A leucine on a loop of the target sits in the middle of the binding site, with side chains from both antibody chains gathered around it. The target is a lipocalin-like domain-containing protein from Bacteroidota, and the binder is an antibody Fv. All structures and binding outcomes here are computed, not measured.

Target: MKLKHIILFATLLLLISCNLKSPGVPKEKLNYVGRWESLSMKLVITKDGSVEYERVEAGTSKSANAPLQKFEGDNFVIGALGINTTFVVSKPPHEENGIWKMTVDGEELQRTMQ

Starting design: VH: QVQLQHSGGGLEQPGGSLRISCAASGFTFSNYIFSWVRQAPGKGLQWVSTILWSGSGTHYADSVRGRFTVSRDTSKNMVYLQMNSLRVEDTALYYCVKIRGYLQFWGQGTLVTVSS VL: DIQMTQSPATLSVSPGETVTLSCRASQSIGSRLAWYRHKAGQAPMILVSGASTRASGAPARFSGSGYGTEFTLTITSLQSEDFAVYYCLQLKTFDLTFGQGTKVEVK

Folding the sequences together gives this model.
């Protein structure tokens, strides 16, 4: 492989890496961090702002793994490479009878401990 | 071929213990939540227990809480139900159910009989 | 806790008839409902998921409808294998709650 191709390839890898960054989860939103599950949805949010999402609905499946970009009120936005998705949170993280819950895109999720 | 193979059923005395198992094949085990559902003679279907993907997060019907323990072993693709302090009313056909969203697949069940 | 109530408890009908079974949830479950046919000695067979989506392998004569708290299963042109017990199941919470069943029997 010629030196030009190695340098160009390394430069492209660095640009892709920079587009995957997240500012992380703000201090006031740390209750969003964790693994959240329902019978049809898995949502994993890390403190560093990595979001893994999977949802299975009647005959279709959706998934994404993308950095957290920001919060808009209780809602949060994930995205990379100019493509963003907003998660609508109608009930933010809260505790009911010792169990942490939130409602995201109409799905009631329970936080699980690993 | 998707399969849920049951084992470990049988006859036990009240106060005894039994472990029943469900061996999974033909799908990616870690992608599924599992439930145990039972049917006593002449009764309807009754939920017993649910275990989430990673084995964290277990849920139990009130009638079995404190006596039954659900677990899973991803390395063996196995789901277990440890049944302690068995009662006559635990006599039932026990089904292992894999769950992903609204989709469920049921095993054939294993019979547990609790009698003197 | 969510409670599921099915009606009628028993339905006596002839082959070839069209029937409608009802299921009511004690609180809204959206579309998180499944219908099952259960024949003695067999595993329950899923007929409908997501309240209205016919399950893979379920005969076309089965259809579901409803949202929130009120749900129906319609069976057109009953076949001999349809004389069985039918259950609805809520899938909103991890404590998978079944209705008590509707027995469909030959008149």
């Amino acid at each position: 492989m010629k030196l030009k191709h190695i340098i160009l390839f390394a430069t492209l890898l660095l640009l892709i890496s920079c587009n995957l960054k997240s500012p992380g989860v703000p201090k006031e939103k740390l209750n969003y961090v964790g693994r959240w599950e329902s019978l049809s949805m898995k949502l994993v949010i890390t403190k560093d702002g990595s979001v893994e999402y999977e949802r299975v609905e009647a005959g279709t499946s959706k998934s994404a793994n993308a950095p957290l970009q920001k919060f808009e009120g209780d809602n949060f936005v994930i995205g990379a490479l100019g493509i963003n998705t907003t998660f609508v949170v109608s009930k933010p993280p809260h505790e009911e009878n010792g169990i942490w819950k939130m409602t995201v895109d109409g799905e009631e999720l329970q936080r699980t401990m690993q | 071929q998707v399969q849920l193979q049951h084992s470990g059923g049988g006859l036990e005395q009240p106060g005894g213990s039994l472990r029943i198992s469900c061996a999974a094949s033909g799908f990616t085990f870690s992608n599924y939540i599992f439930s145990w559902v039972r049917q006593a003679p002449g009764k309807g279907l009754q939920w017993v227990s649910t275990i989430l993907w990673s084995g964290s997060g277990t849920h139990y019907a009130d009638s079995v809480r404190g006596r039954f323990t659900v677990s899973r072993d991803t390395s063996k693709n196995m789901v277990y139900l440890q049944m302690n302090s068995l009662r006559v009313e635990d006599t039932a056909l026990y089904y292992c159910v894999k769950i992903r969203g609204y989709l469920q697949f049921w095993g054939q069940g294993t019979l547990v009989t609790v009698s003197s | 806790d969510i409670q599921m109530t099915q009606s009628p408890a028993t339905l006596s009908v002839s082959p070839g008839e069209t029937v409608t079974l009802s299921c009511r949830a004690s609180q809204s479950i959206g579309s998180r409902l499944a219908w099952y046919r259960h024949k003695a000695g067999q595993a329950p067979m899923i007929l409908v998921s997501g309240a209205s989506t016919r399950a893979s392998g379920a005969p076309a004569r089965f259809s579901g409808s409803g949202y929130g708290t009120e749900f129906t299963l319609t069976i057109t042109s009953l076949q001999s294998e349809d004389f069985a017990v039918y259950y609805c199941l809520q899938l909103k919470t991890f404590d998978l709650t079944f209705g008590q069943g509707t027995k469909v029997e030959v008149k």

Numbering runs sequentially along each chain. Binder residues carry VH or VL, and unprefixed residues belong to the target. The central leucine is L39, with E37 and M113 facing CDR-H2, and E54 through A58 facing CDR-H3. Each variant is built on and compared with the best design so far, called the reference.

## Variant 1: VL 30

VL G30->D replaces a CDR-L1 glycine that has no stable contact with the target. The edit is predicted to be favorable for binding and is carried forward. The aspartate finds no partner either, and VH Y102 loses its packing against E57, so the contacts do not explain the gain.

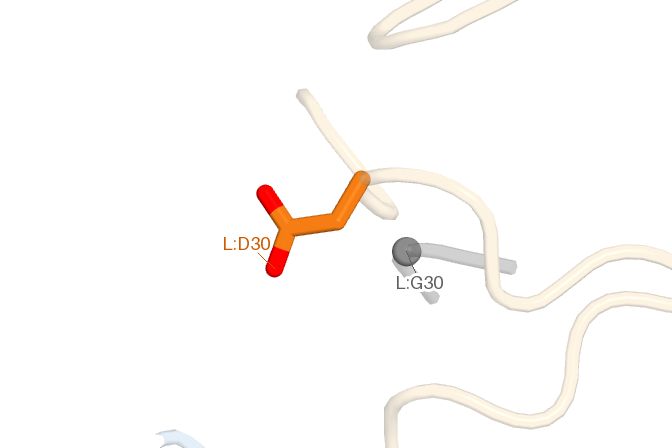
VL G30->D, with the old residue gray and the new orange; target residues, blue in other close-ups, are too distant to appear. The close-ups each come from a single predicted structure, whose polar contacts are dashed; the text goes by what most predictions agree on, which may be fewer bonds.

## Variant 2: CDR-H2, H3 and L2

In VH S56->A/G57->Y/Y102->D/VL T53->W, the old serine hydrogen-bonds to the M113 backbone and the threonine rests on A58. The glycine grazes Q110 and T112, and the tyrosine grazes A58 and G59. This binder is predicted to stick to the target worse than the reference.

VH Y57 reaches I99, R111 and T112, and VH D102 bonds to the A58 backbone. However, VH A56 loses the M113 bond, VH H59 loses one to Q110, and VL W53 only brushes A58. These losses may outweigh the additions.

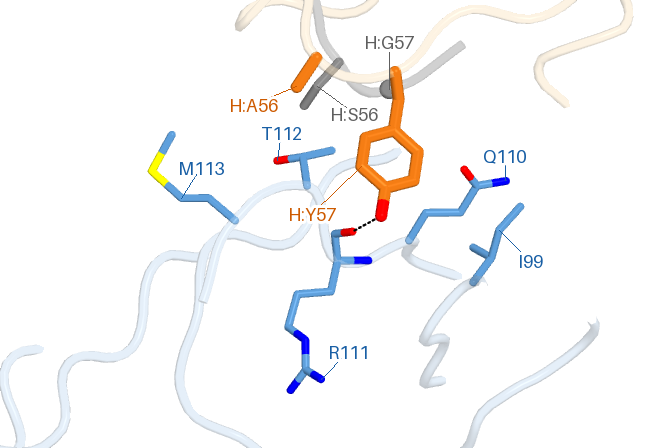
VH S56->A/G57->Y beside target I99 and Q110 through M113.

## Variant 3: VH 53 and CDR-H3

VH W53->S/R100->E/G101->S/Y102->K removes a tryptophan lying against E37, M41 and K42, and an arginine that pairs with E54 and leans on V56. The other two residues touch the target lightly. The predicted strength of binding shrinks sharply.

The pose shifts, and although VH S53 bonds to E37, VH L52 and VH S54 lose hold of it. VH E100 has no lasting contact. Putting an acid where E54 had a positive partner plausibly contributes to the loss.

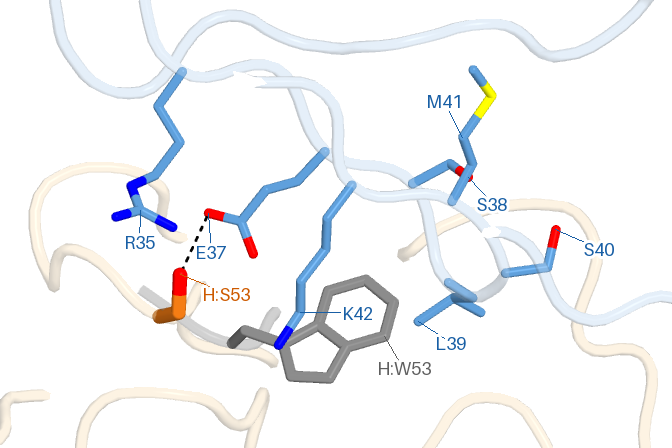
VH W53->S with target R35 and E37 through K42.

## Variant 4: CDR-H2 and H3

VH L52->Y/S56->D/G101->N/Y102->R changes the leucine against E37, the serine bonded to M113, and two light contacts near L39 and A58. The set is predicted to be strongly unfavorable for binding. No reliable pose emerges, so crowding by the larger side chains at VH 52 and 101 is only a guess.

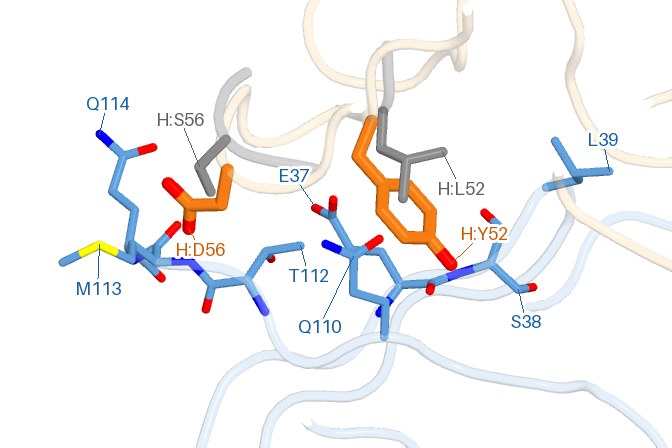
VH L52->Y/S56->D laid onto the reference pose, near target E37, T112 and M113.

## Variant 5: VH 33

VH I33->H replaces a CDR-H1 isoleucine packed against L39. The binder bearing it is expected to stick less well than the reference.

The histidine keeps the L39 contact, reaches E37 and hydrogen-bonds to the S38 backbone, while VH W53 and VH G101 also gain bonds. The contacts do not account for the loss, though stripping water from a polar ring may cost more than the bonds repay in these surroundings.

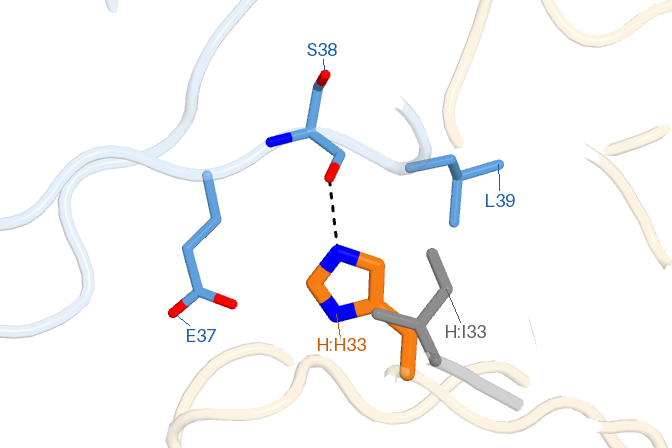
VH I33->H beside target E37, S38 and L39.

## Variant 6: CDR-H2 and VL 32

VH L52->K/W53->K/S56->D/VL R32->Q alters the packing around E37 and the bond to M113. It also removes an arginine that pairs with E107 and bonds to the G106 backbone, close to the like-charged R55. Computed binding strength falls steeply, and the model cannot settle on a pose. Lysines might seem suited to E37, but R35 and K42 lie nearby and could repel them.

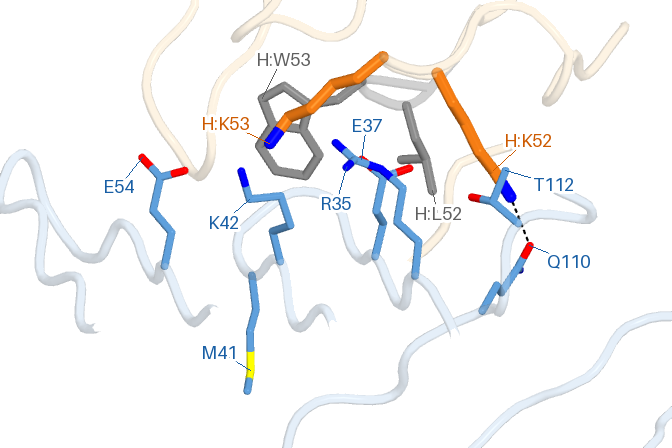
VH L52->K/W53->K among target residues including R35, E37 and K42.

## Variant 7: VL 94

VL F94->P removes a CDR-L3 ring that lies across S38, L39, E108 and Q110. The edit is modelled as favorable for binding and joins the reference.

Proline touches only L39, but VH L52 now reaches Q110, and VH W53 gains L39 packing and a bond from its backbone to E37. The VH S56 bond to M113 and the VL T53 contact with A58 disappear. Removing the bulky ring may let CDR-H2 settle more comfortably.

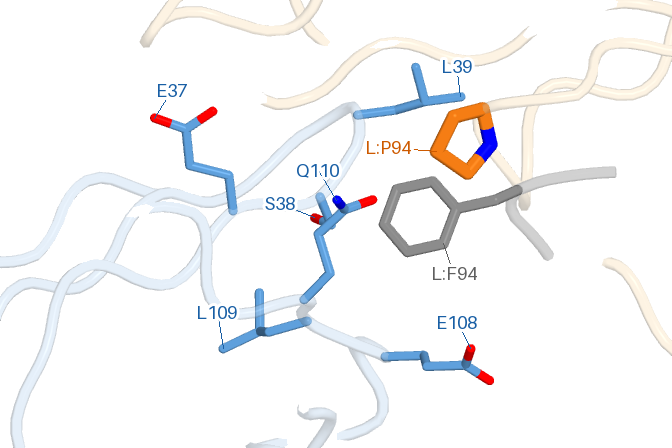
VL F94->P with target E37 through L39 and E108 through Q110.

## Variant 8: the VH loops and VL 31

In VH I33->H/W53->Q/L103->D/VL S31->N, the old isoleucine touches L39 and the tryptophan covers E37, L39, S40 and K42. The leucine skims G59, and the serine has no steady partner. This binder is predicted to stick better than the reference, and all four edits are kept.

VH H33 bonds to the backbones of S38 and L39, VH G101 bonds backbone to backbone with L39, and VH Q53 retains the bond to E37. VH D103 and VL N31 make no stable contact. Since the histidine alone hurt predicted binding in variant 5, it may depend on its company, perhaps the slimmer VH Q53, or the other edits may offset its cost.

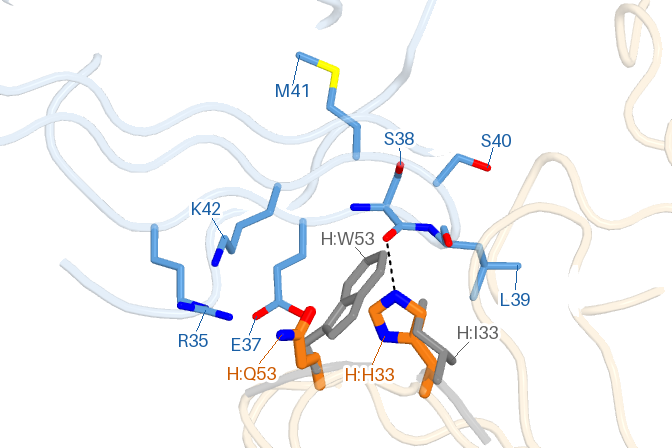
VH I33->H/W53->Q facing target R35 and E37 through K42.

## Variant 9: VL 32

VL R32->K swaps the arginine that pairs with E107 near R55. Predicted binding strength persists, and the reference is unchanged. Lysine keeps the salt bridge and no longer sits close to R55, suggesting that either positive side chain serves.

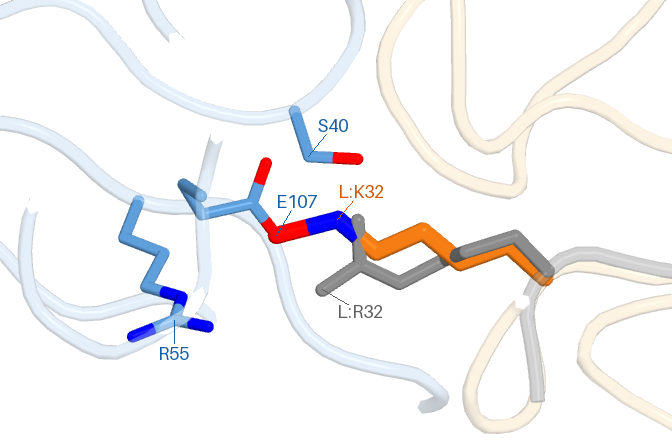
VL R32->K with target S40, R55 and E107.

## Variant 10: CDR-H3, L1 and L3

VH R100->L/Y102->F/VL R32->K/P94->L changes, in order, the partner of E54 and V56, the ring on E57 and A58, the partner of E107, and a faint L39 contact. The combination is computed to be unfavorable for binding.

VH L100 still meets V56, VH F102 meets A58, and VL L94 packs against L39. Leucine cannot pair with E54, however, and that missing salt bridge is a likely cause, though it is not tested alone.

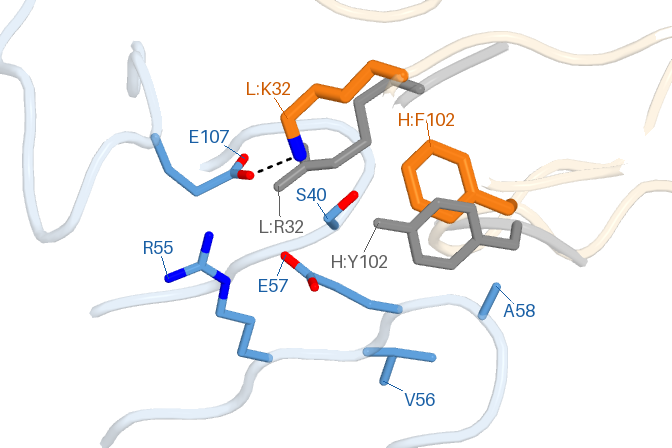
VH Y102->F/VL R32->K near target R55 through A58 and E107.

## Variant 11: VH 102

VH Y102->T removes the ring resting on E57 and A58. The binder is expected to stick about as well as the reference, which stays in place. Threonine makes no lasting contact, so the ring's packing appears to contribute little.

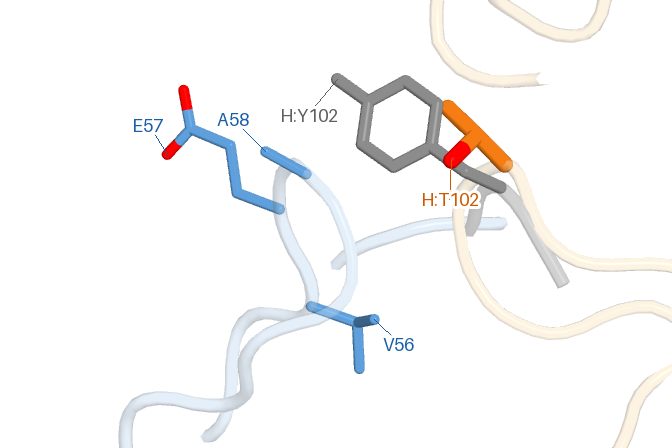
VH Y102->T beside target V56, E57 and A58.

## Variant 12: CDR-H2, L1 and L3

In VH S54->G/VL R32->K/L91->F/P94->A, the old serine bonds to E37 and T112, the arginine pairs with E107, and the other two brush L39. The predicted strength of binding grows, and this variant becomes the reference.

VH G54 keeps its backbone bond to E37, VH Q53 gains a bond to R35, and the backbones of VH G55 and VH S56 bond to that of M113. The edited VL residues keep much the same partners. Glycine's flexibility may let CDR-H2 lie along the target's end, although no variant isolates it.

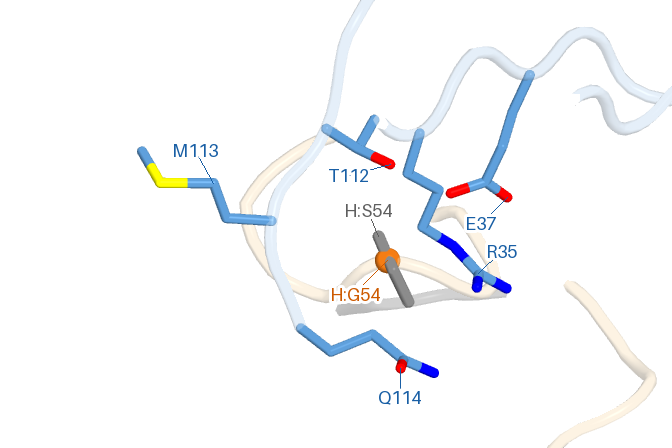
VH S54->G with target R35, E37 and T112 through Q114.

## Variant 13: VH 102 again

VH Y102->E replaces the tyrosine, now lying along V56, E57 and A58. The edit is predicted to be neutral for binding and is not kept. Glutamate bonds to the backbones of A58 and G59, and VL K32 gains a salt bridge with E57. The cost of drawing a charge out of water may cancel these gains.

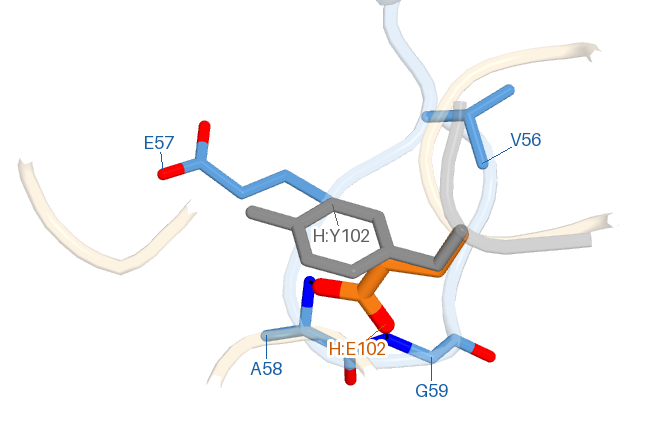
VH Y102->E alongside target V56 through G59.

## Variant 14: CDR-H3, VL 31 and VL 94

VH R100->G/G101->T/VL N31->D/A94->G replaces the arginine paired with E54 and the glycine bonded to the L39 backbone. The asparagine has no steady partner, and the alanine grazes L39. This binder is predicted to stick far worse than the reference.

There is no trustworthy pose to inspect. Losing the salt bridge while adding a branched side chain beside L39 could plausibly unseat CDR-H3.

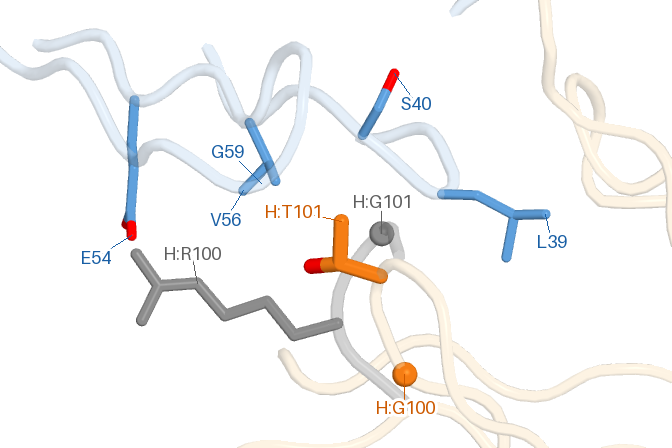
VH R100->G/G101->T near target L39, S40, E54 and V56.

## Variant 15: VH 55, 57, 99 and 102

VH G55->F/G57->F/I99->L/Y102->R changes a glycine bonded to M113, another skimming Q110 and T112, a light L39 contact, and the ring along V56 through A58. Modelled binding strength shrinks greatly, and the pose is uncertain. Because VH 102 tolerates other substitutions, suspicion falls on the phenylalanines, which may distort the glycine-rich CDR-H2 turn.

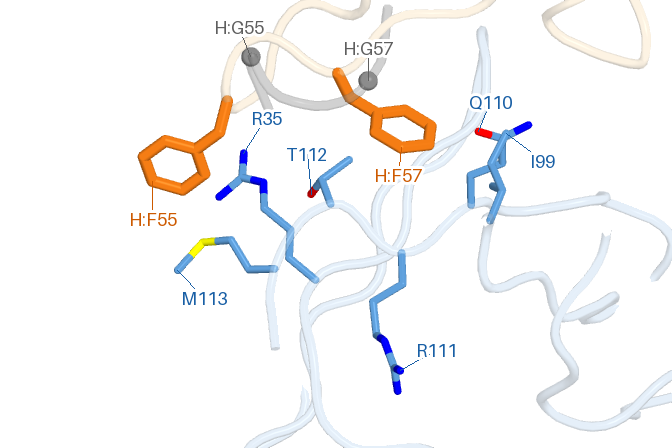
VH G55->F/G57->F with target R35, I99 and Q110 through M113.

## Variant 16: CDR-H2, H3 and L3

VH G55->N/I99->M/VL F91->W/A94->G alters the glycine bonded to M113 and three residues at the fringe of L39. The edits are predicted to be highly unfavorable for binding.

VL W91 packs against L39, but VH N55 merely grazes T112, and VH S56 trades its hold on M113 for a bond to the T112 backbone. Losing the pairing with M113 is a likely explanation.

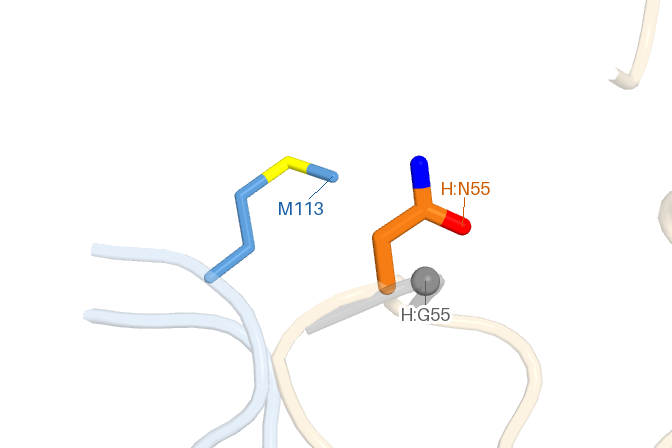
VH G55->N beside target M113.

## Variant 17: VH 53, 54 and 99, VL 94

In VH Q53->Y/G54->N/I99->Q/VL A94->S, the first two residues bond through their backbones to E37, the glutamine also bonds to R35, and the others lightly touch L39. The binder is expected to stick far less well than the reference. No dependable pose is found, but larger side chains at VH 53 and 54 may disturb the loop's fit against E37.

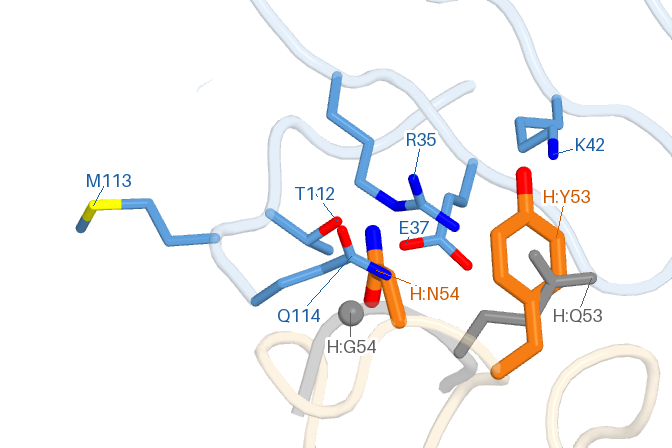
VH Q53->Y/G54->N laid onto the reference pose, near target R35, E37, K42 and M113.

## What the target wants

The best design is variant 12, predicted to bind far better than the start. It carries VH I33->H/W53->Q/S54->G/L103->D and VL G30->D/S31->N/R32->K/L91->F/F94->A, and its interface is modelled with confidence.

Final design: VH: QVQLQHSGGGLEQPGGSLRISCAASGFTFSNYHFSWVRQAPGKGLQWVSTILQGGSGTHYADSVRGRFTVSRDTSKNMVYLQMNSLRVEDTALYYCVKIRGYDQFWGQGTLVTVSS VL: DIQMTQSPATLSVSPGETVTLSCRASQSIDNKLAWYRHKAGQAPMILVSGASTRASGAPARFSGSGYGTEFTLTITSLQSEDFAVYYCLQFKTADLTFGQGTKVEVK

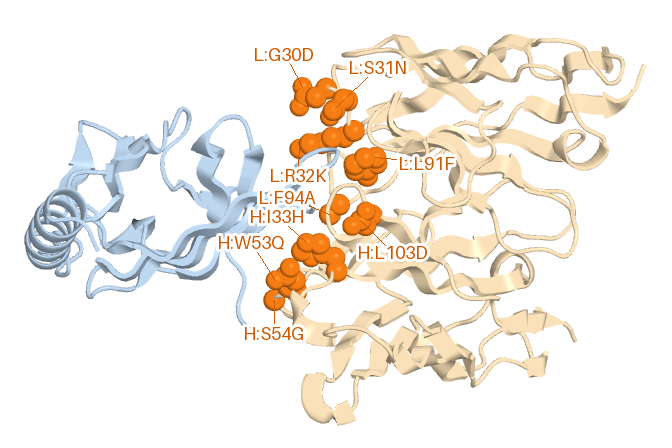
The final complex, with the target pale blue, the binder pale orange, and side chains that differ from the start as orange spheres.

The predictions favor a binder that hydrogen-bonds to the target's backbone in two places. At S38 and L39, this falls to VH H33 and VH G101, although histidine appears in an improved design only alongside other edits. At M113, it falls to VH G55 and VH S56, in a compact CDR-H2 turn whose VH L52, VH Q53 and VH G54 also hold E37, with the glutamine reaching R35.

They also favor positive side chains opposite two acids: arginine at VH 100 for E54, and lysine or arginine at VL 32 for E107. Proline or alanine suits VL 94 better than the original ring, while VH 102 accepts tyrosine, threonine or glutamate.

The changes to avoid appear to be bulk at VH 54 through 57 or VH 101, lysines at VH 52 and 53, and loss of the VH 100 arginine, though all these warnings come from combined edits. Extra contacts alone are a poor guide, since several variants gain them without improving predicted binding.